Fitting a minibinder to a transglycosylase SLT domain

A surface that mixes exposed hydrophobic side chains with charged groups and bare backbone poses an awkward chemical problem. A partner has to cover the nonpolar parts while giving any polar group it buries a substitute for water. This was the problem facing a 63-residue minibinder directed at a transglycosylase SLT domain-containing protein from Streptomyces goshikiensis. No binding was measured for this account, and every structure and outcome in it is a prediction.

The target sequence was: MARRRTFNLAVAAIATCTSLMIGAPAASASAQGPAEQGQIIRDVFIRWGGLSSGEADKAVQIASCESGLNPQAVGAFGTAIGLFQILPGMWRDYGDSGDPYNSYDNSKAAVRIYLAYQRSWTRVWPGCA

The starting binder was: MIEKEEKNGVKIVRVTKKYIYLSFKGKTKKFAKSELRKQGVKTKEDLEAFMRKIREAGNLDIV

Backbone model:
């Protein structure tokens, strides 16, 4: 696995000892990290969905509340899946034969649902809006 | 998230961190996920079976 740079020290500006920091080797960066997931949601809402940056920011906040930005999140005993915790009936109608665990497909479904419900966060995700 | 409304069926209409909201015949009741687990609901199939029991009983008060 490729590794991020292991790392090093900070030097205090006060005339003090130098500390050598030996960081543990970072695990390979996950494509599923929260920052990357937030960027995927923004890309899908803005680039694919044609929505505003403000709507994309809200979508990231909704997904953070719903799944902790974890595309593998499973709730409600296996019925709520992925970044936006999409339920089976909504997935059937808006999932477009995609994979609810896939960040792009889940976010695309979220765009479709949001648009279908009059662009209302409180109608679709009332617990997190 | 909300779910699609279906006539005459038991449906999950909302899920929060601690609760699942089920509707049946125009009525909605929240069920604590912890209580469902105590009754043996652990998988999607178990939840579907629980929902079928509500439909067969004709009401949301089967526990």
């Amino acid at each position: 696995m490729a590794r991020r740079r292991t790392f090093n020290l900070a030097v205090a500006a006060i005339a003090t000892c130098t500390s050598l920091m030996i960081g543990a080797p970072a695990a390979s960066a996950s494509a599923q990290g929260p920052a990357e997931q937030g960027q995927i949601i923004r890309d899908v809402f803005i680039r694919w969905g044609g929505l505003s940056s403000g709507e994309a920011d809200k979508a990231v906040q909704i997904a953070s509340c719903e799944s902790g930005l974890n595309p593998q999140a499973v709730g409600a005993f296996g019925t709520a899946i992925g970044l936006f915790q999409i339920l089976p009936g909504m997935w059937r109608d808006y999932g477009d034969s995609g994979d609810p665990y896939n960040s792009y497909d889940n976010s695309k479904a979220a765009v479709r649902i949001y648009l279908a419900y009059q662009r209302s966060w409180t109608r679709v995700w009332p617990g997190c809006a | 998230m909300i779910e699609k409304e279906e006539k005459n069926g038991v449906k999950i209409v909302r899920v929060t961190k601690k609760y699942i909201y089920l509707s049946f015949k125009g009525k909605t009741k929240k069920f604590a996920k912890s209580e469902l687990r105590k009754q043996g609901v652990k998988t999607k199939e178990d939840l579907e079976a629980f929902m079928r029991k509500i439909r067969e009983a004709g009401n949301l008060d089967i526990v």

In the starting model, the binder's N-terminal loop lay against a patch that included target Leu87, Met90, Val124 and Trp125. Side chains from the binder's strands and helices gathered around a target loop bearing Phe77.

The first trial changed binder Ile2 to Tyr and Ile20 to Val, and came out behind the starting design in the prediction. Ile2, in the N-terminal loop, had rested against target Met90, Tyr117, Arg123, Val124 and Pro126, with a backbone hydrogen bond to Val124. Ile20, on the second strand, had touched target Ala76 and Phe77. The variant could not be placed reliably. An aromatic ring may have been too large for the first site, although the shorter Val20 could also have contributed.

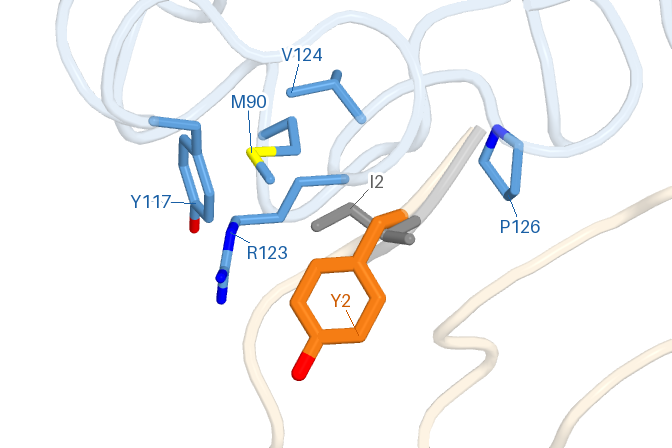
Ile2 to Tyr near target Met90, Tyr117, Val124 and Pro126, with the old side chain in gray, the new one in orange and target residues in blue. Each close-up shows one of several predicted models, with close polar atoms joined by dashes; the description keeps to bonds found in a majority of the models.

The second trial replaced binder Met1 with Ala and Lys33 with Ile. Predicted affinity stayed about level, and the starting design was retained. Met1 had nestled among target Ile86, Leu87, Met90, Ile113 and Trp125, whereas alanine kept only the Trp125 contact and formed a backbone hydrogen bond with Gln85. On the first helix, Ile33 reached target Ala76 as well as Phe77. Gains and losses may have cancelled.

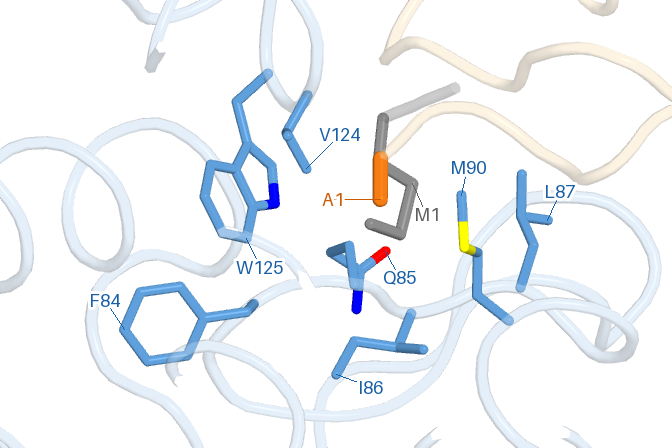
Met1 to Ala, with target Gln85, Ile86, Leu87, Met90 and Trp125.

In the third trial, binder Glu3 to Met together with Val41 to Met was expected to reduce affinity. Glu3, in the N-terminal loop, had hydrogen-bonded to the backbone of target Gly89 and Met90, and Val41, in the loop between the helices, had leaned on target Phe77. No dependable model of the complex emerged. Methionine could not have reproduced the glutamate's hydrogen bonds, but either replacement might have been responsible.

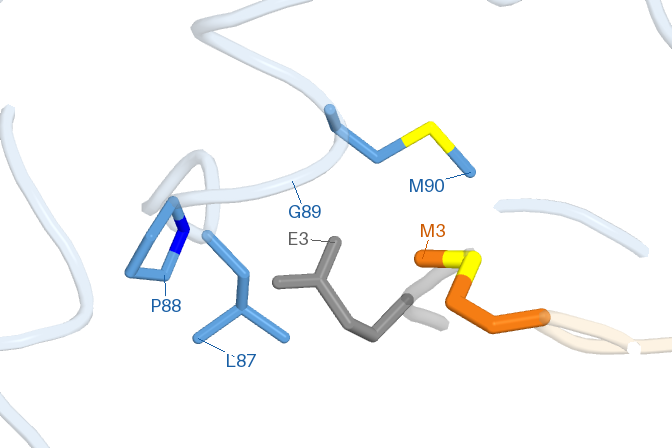
Glu3 to Met, laid onto the earlier design's pose beside target Leu87, Pro88, Gly89 and Met90.

The fourth trial changed binder Ile2 to Val and Lys33 to Val. It came out far ahead in the prediction and became the best design so far. Val2 preserved the backbone bond to target Val124, though its packing narrowed to Pro126, and Val33 still met target Phe77. Elsewhere, binder Thr16 gained a backbone bond to target Ala76, while Lys44 lost one to Phe77. The compact side chains may have let the binder settle differently, and valine plausibly suited a phenyl ring better than charged lysine did. Their contributions could not be separated.

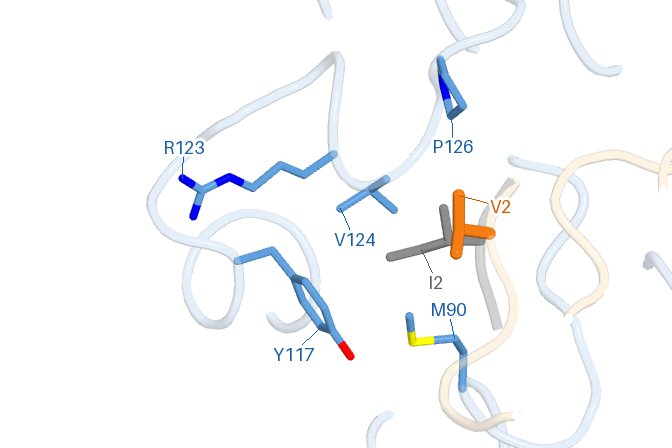
Ile2 to Val, with target Met90, Tyr117, Arg123, Val124 and Pro126.

Binder Ile20 to Met and Lys44 to Leu made up the fifth trial, which fell far behind the best design so far in the prediction. Ile20 had only grazed target Phe77, and Lys44, on the second helix, had lain against target Thr79. The variant's position on the target was uncertain, so no new contacts could account for the loss. Making the lysine site more hydrophobic brought no evident benefit in this pairing.

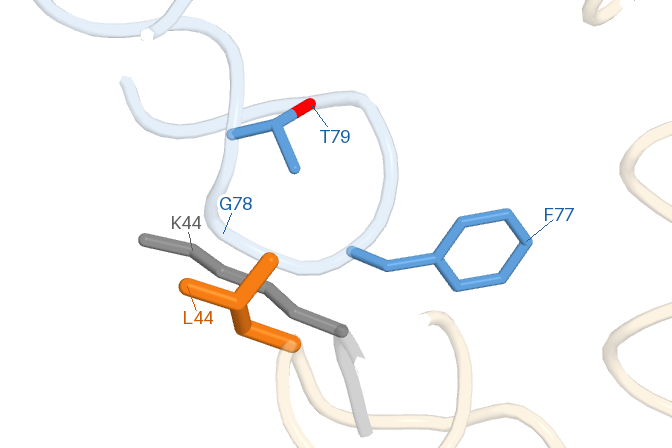
Lys44 to Leu, with target Phe77, Gly78 and Thr79.

The sixth trial, binder Glu3 to Ser alone, was expected to reduce affinity. Serine merely brushed target Leu87 and lacked the hydrogen bonds to the Gly89 and Met90 backbone, and neighbouring binder Lys4 lost contact with Gly89. In this setting, the short hydroxyl side chain apparently could not reach the groups that the carboxylate had engaged.

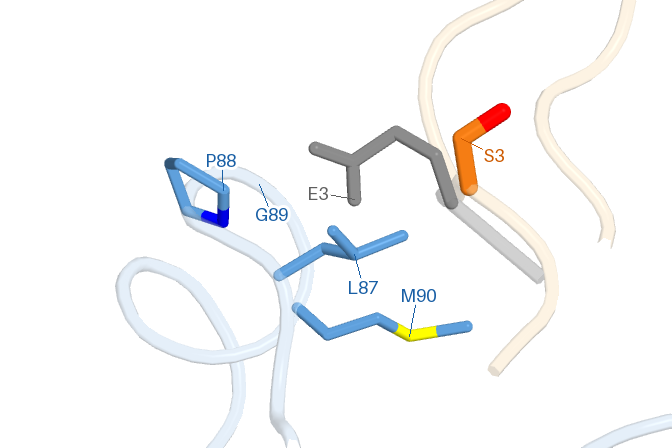
Glu3 to Ser, with target Leu87, Pro88, Gly89 and Met90.

For the seventh trial, binder Met1 became Leu, and the expected result was a large reduction in affinity. Met1 had occupied a hollow lined by target Ile86, Leu87, Met90, Ile113, Val124 and Trp125. The leucine variant had no trustworthy placement. Since alanine had been tolerated alongside another replacement, lost packing seemed an incomplete explanation. More likely, branched leucine did not fit a space that admitted a slender, flexible methionine or a small methyl group.

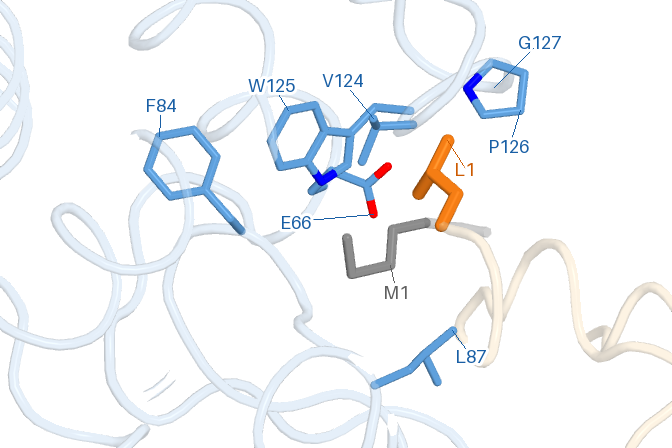
Met1 to Leu, laid onto the earlier design's pose near target Phe84, Leu87, Val124 and Trp125.

The eighth trial took binder Leu47 to Tyr and came out far behind in the prediction. Leu47, on the second helix, had been among the side chains surrounding target Phe77, and with tyrosine there the complex could not be modelled with confidence. The larger, polar-tipped ring may have crowded Phe77 or disturbed the binder's own packing.

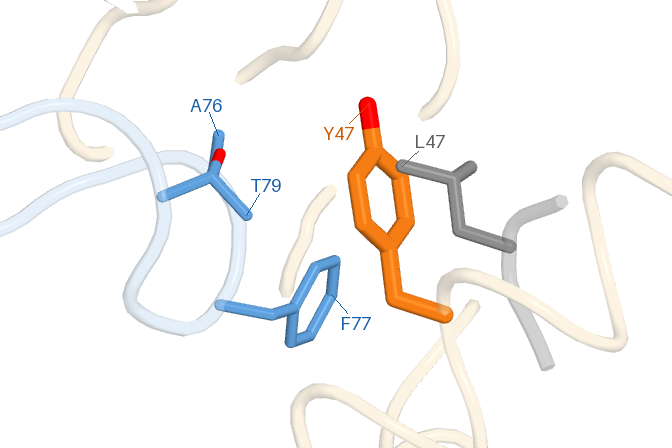
Leu47 to Tyr, with target Ala76, Phe77 and Thr79.

Binder Glu5 to Asp, the ninth trial, was expected to enhance affinity and was carried forward. Both acids, at this N-terminal loop position, formed a salt bridge with target Arg92, so the contacts did not explain the gain. Aspartate, shorter by a methylene group, may have had less freedom to lose on binding.

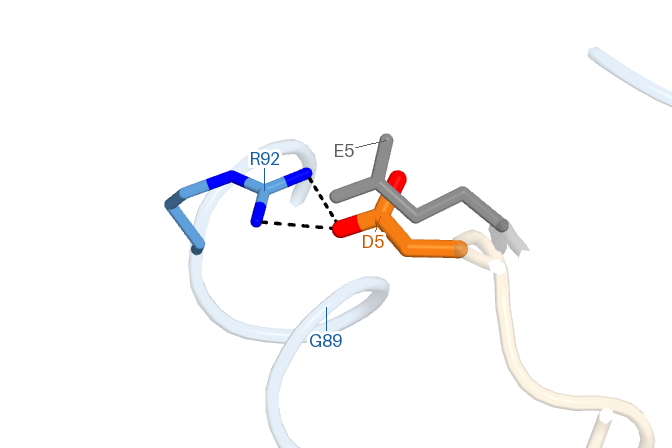
Glu5 to Asp, with target Gly89 and Arg92.

The tenth trial combined binder Val15 to Trp with Tyr19 to Phe, and the prediction put it far behind. Val15, on the first strand, had sat against target Gly75, Ala76 and Ala80, while Tyr19, on the second, had scarcely reached Ala76. No credible binding arrangement was found. An indole ring was probably too bulky so close to the target's backbone, though the loss of the tyrosine hydroxyl was not tested separately.

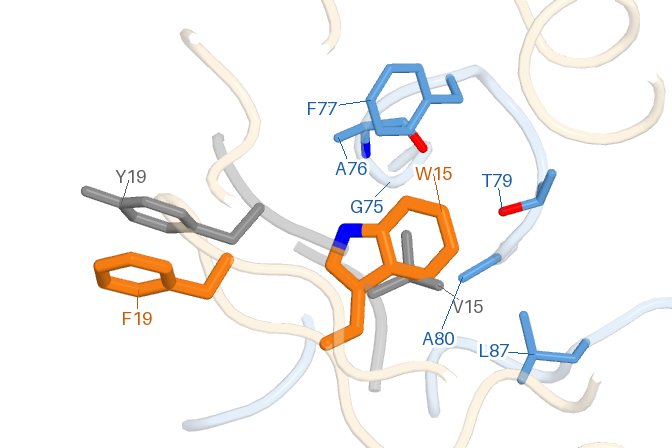
Val15 to Trp and Tyr19 to Phe, with target Gly75, Ala76, Phe77 and Ala80.

In the eleventh trial, binder Tyr19 went to Trp and Ile20 to His, with a large expected reduction in affinity. These second-strand neighbours had faced target Ala76 and Phe77, respectively, and the variant again lacked a well-defined position. Histidine would have put a polar ring where an aliphatic group had met Phe77, and tryptophan added bulk beside it. Either could have spoiled the fit.

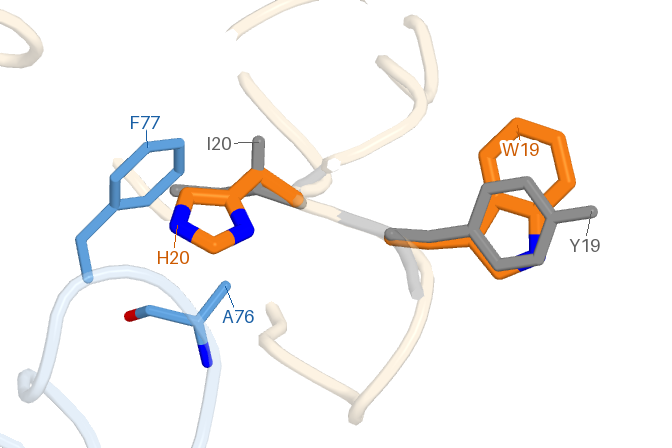
Ile20 to His and Tyr19 to Trp, laid onto the earlier design's pose beside target Ala76 and Phe77.

The twelfth trial brought together binder Glu3 to Ser, Arg14 to Ala and Val15 to Ile. It came out far ahead in the prediction, and all three replacements entered the best design so far. Ser3 again gave up the glutamate's hydrogen bonds, and Ala14, on the first strand, lost the arginine's contact with target Gly127. Ile15 exchanged target Gly75, Ala76 and Ala80 for the larger hydrophobic surfaces of Phe77 and Leu87. Binder Val2 shifted from target Pro126 to Tyr117 and Val124, and Asp5 left Arg92 and lay against Pro88.

Because Ser3 alone had been unfavorable, the gain presumably came from the other replacements or from the combination. Ile15 was an attractive explanation, since it bridged the two hydrophobic regions of the site, but no variant isolated it.

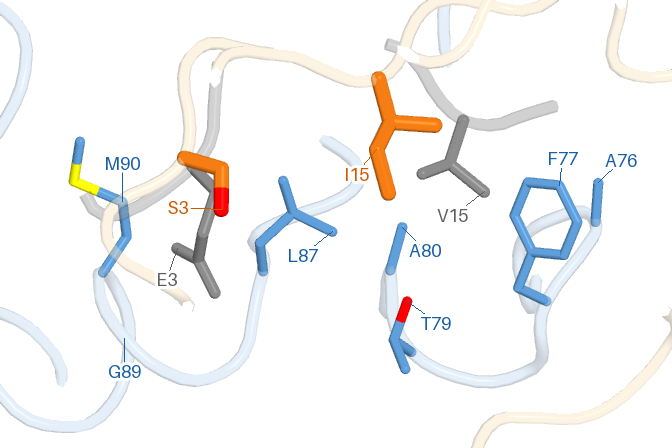
Val15 to Ile and Glu3 to Ser, with target Phe77, Leu87, Gly89 and Met90.

The thirteenth trial, binder Lys17 to Met with Lys44 to Asn, was expected to reduce affinity. Lys17, in the loop between the strands, had hydrogen-bonded to the backbone of target Cys65 and lain against Glu66, whereas methionine hardly touched either. Asn44 kept the backbone bond to target Phe77, which had returned by this stage, and the Thr79 contact. This pointed tentatively to the loss of Lys17's amino group from a spot beside a carbonyl and an acid.

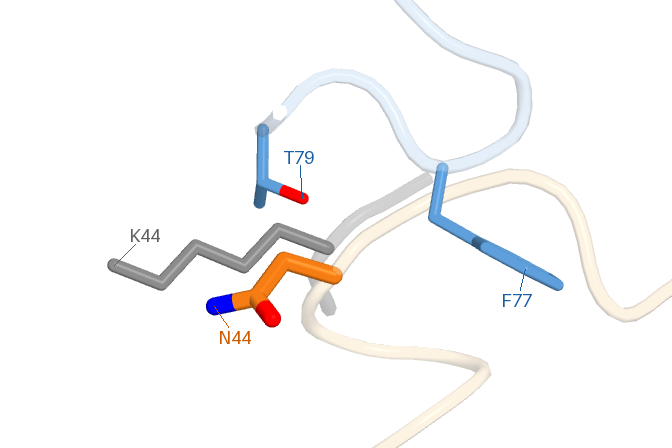
Lys44 to Asn, with target Phe77 and Thr79.

With binder Val2 to Pro and Asp5 to Glu, the fourteenth trial finished far behind in the prediction. Proline touched more of the target, adding Met90 and Arg123, but the backbone bond to Val124 disappeared, as might be expected of a residue without an amide hydrogen. Glu5 regained the salt bridge to target Arg92 and lost Pro88. Binder Met1 also slipped away from target Ile113, and Ile15 from Phe77. The new contacts apparently did not make up for the lost ones.

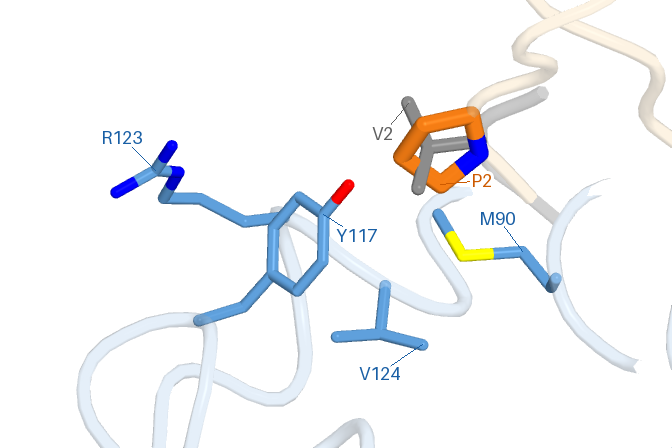
Val2 to Pro, with target Met90, Tyr117, Arg123 and Val124.

The fifteenth trial changed binder Lys4 to Arg and Lys42 to Asn, which was expected to reduce affinity greatly. In the N-terminal loop, Arg4 kept the salt bridge to target Asp93, lost contact with Gly89 and added hydrogen bonds to Tyr94 and Tyr117. Position 42, between the helices, only skimmed the target's Phe77 loop with either side chain. The contacts offered little explanation, and showed that extra hydrogen bonds need not mean a better design.

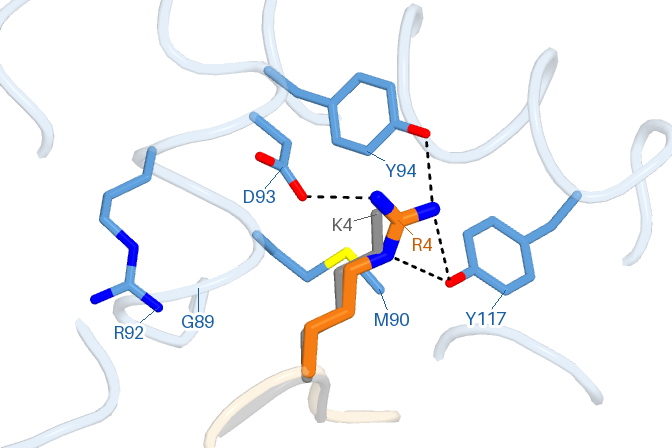
Lys4 to Arg, with target Met90, Asp93, Tyr94 and Tyr117.

Binder Asp5 to Phe, Leu36 to Met and Lys42 to Gln formed the sixteenth trial, and the prediction placed it far behind. Asp5 had rested on target Pro88 and hydrogen-bonded to the Gly89 backbone, but phenylalanine found no lasting contact. Met36, on the first helix, still met target Phe77, and Gln42 remained peripheral. Binder Ile15 lost Phe77, and Arg37 lost a hydrogen bond to the backbone of target Ala76. Removing the small acid was a plausible part of the cost.

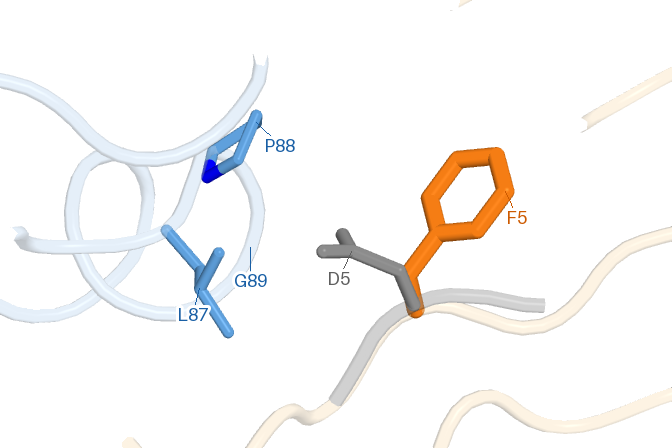
Asp5 to Phe, with target Leu87, Pro88 and Gly89.

In the seventeenth trial, binder Asp5 to Arg, Ile20 to Val and Val33 to Leu were together expected to reduce affinity sharply. Arg5 made no persistent contact, and its positive charge may have been unwelcome near target Arg92. Val20 and Leu33 both remained on target Phe77, with Leu33 also reaching Ala76. However, binder Val41 lost Phe77 and Arg37 lost its bond to Ala76, suggesting that the cluster around the ring had been disturbed as well.

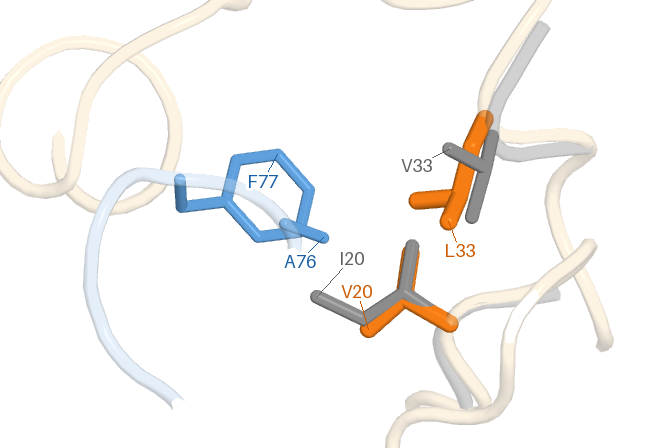
Val33 to Leu and Ile20 to Val, with target Ala76 and Phe77.

The eighteenth trial paired binder Lys4 to Met with Lys42 to Phe and came out far behind in the prediction. Met4 still lay against target Met90 but lost Gly89 and the salt bridge to Asp93, and binder Asp5 lost Pro88. Phe42 gained no real purchase on the Phe77 loop. The missing charge may have mattered, but every variant that altered Lys4 also altered Lys42, so the two effects remained entangled.

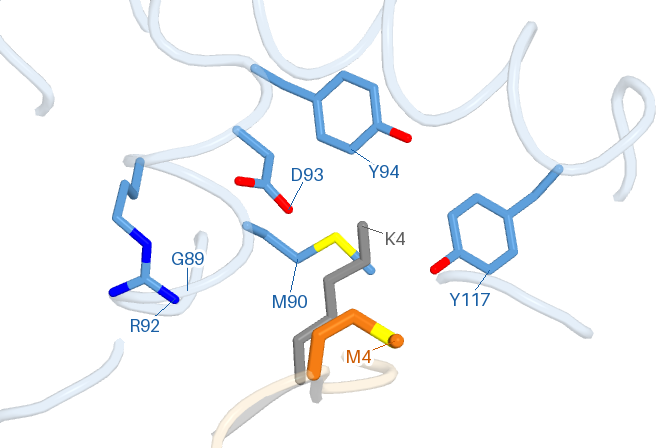
Lys4 to Met, with target Gly89, Met90 and Asp93.

The best design overall was that of the twelfth trial, which came out far ahead of the start in the prediction and had a confidently modelled interface. It carried Ile2 to Val, Glu3 to Ser, Glu5 to Asp, Arg14 to Ala, Val15 to Ile and Lys33 to Val.

Its sequence was: MVSKDEKNGVKIVAITKKYIYLSFKGKTKKFAVSELRKQGVKTKEDLEAFMRKIREAGNLDIV

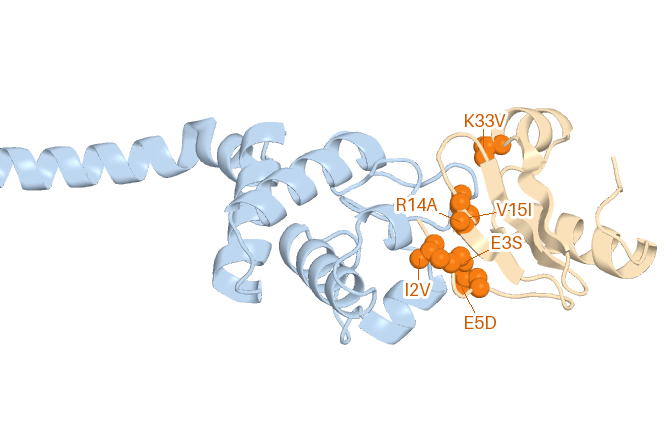
The whole final complex, with the target in pale blue, the binder in pale orange and the side chains that differ from the start as orange spheres.

The predictions favored a binder that held this target in two hydrophobic regions. In one, unbranched Met1 entered the hollow around target Leu87, Met90 and Trp125, and compact Val2 kept a backbone bond to target Val124. In the other, aliphatic side chains at binder positions 15, 20, 33, 36, 41 and 47 enclosed target Phe77, with Ile15 also reaching Leu87. At the margins, the favored design had Lys4 opposite target Asp93, a short acid at position 5 beside the Gly89 backbone, and Lys17 by Cys65 and Glu66.

The predictions disfavored leucine at position 1 and tyrosine at position 47. With less certainty, since these replacements came in combinations, they also argued against proline or tyrosine at position 2, large or positive residues at position 5, rings at positions 15 and 20, and replacing the lysines at positions 4, 17, 42 and 44. On the whole, they favored a close fit by modest side chains over added bulk.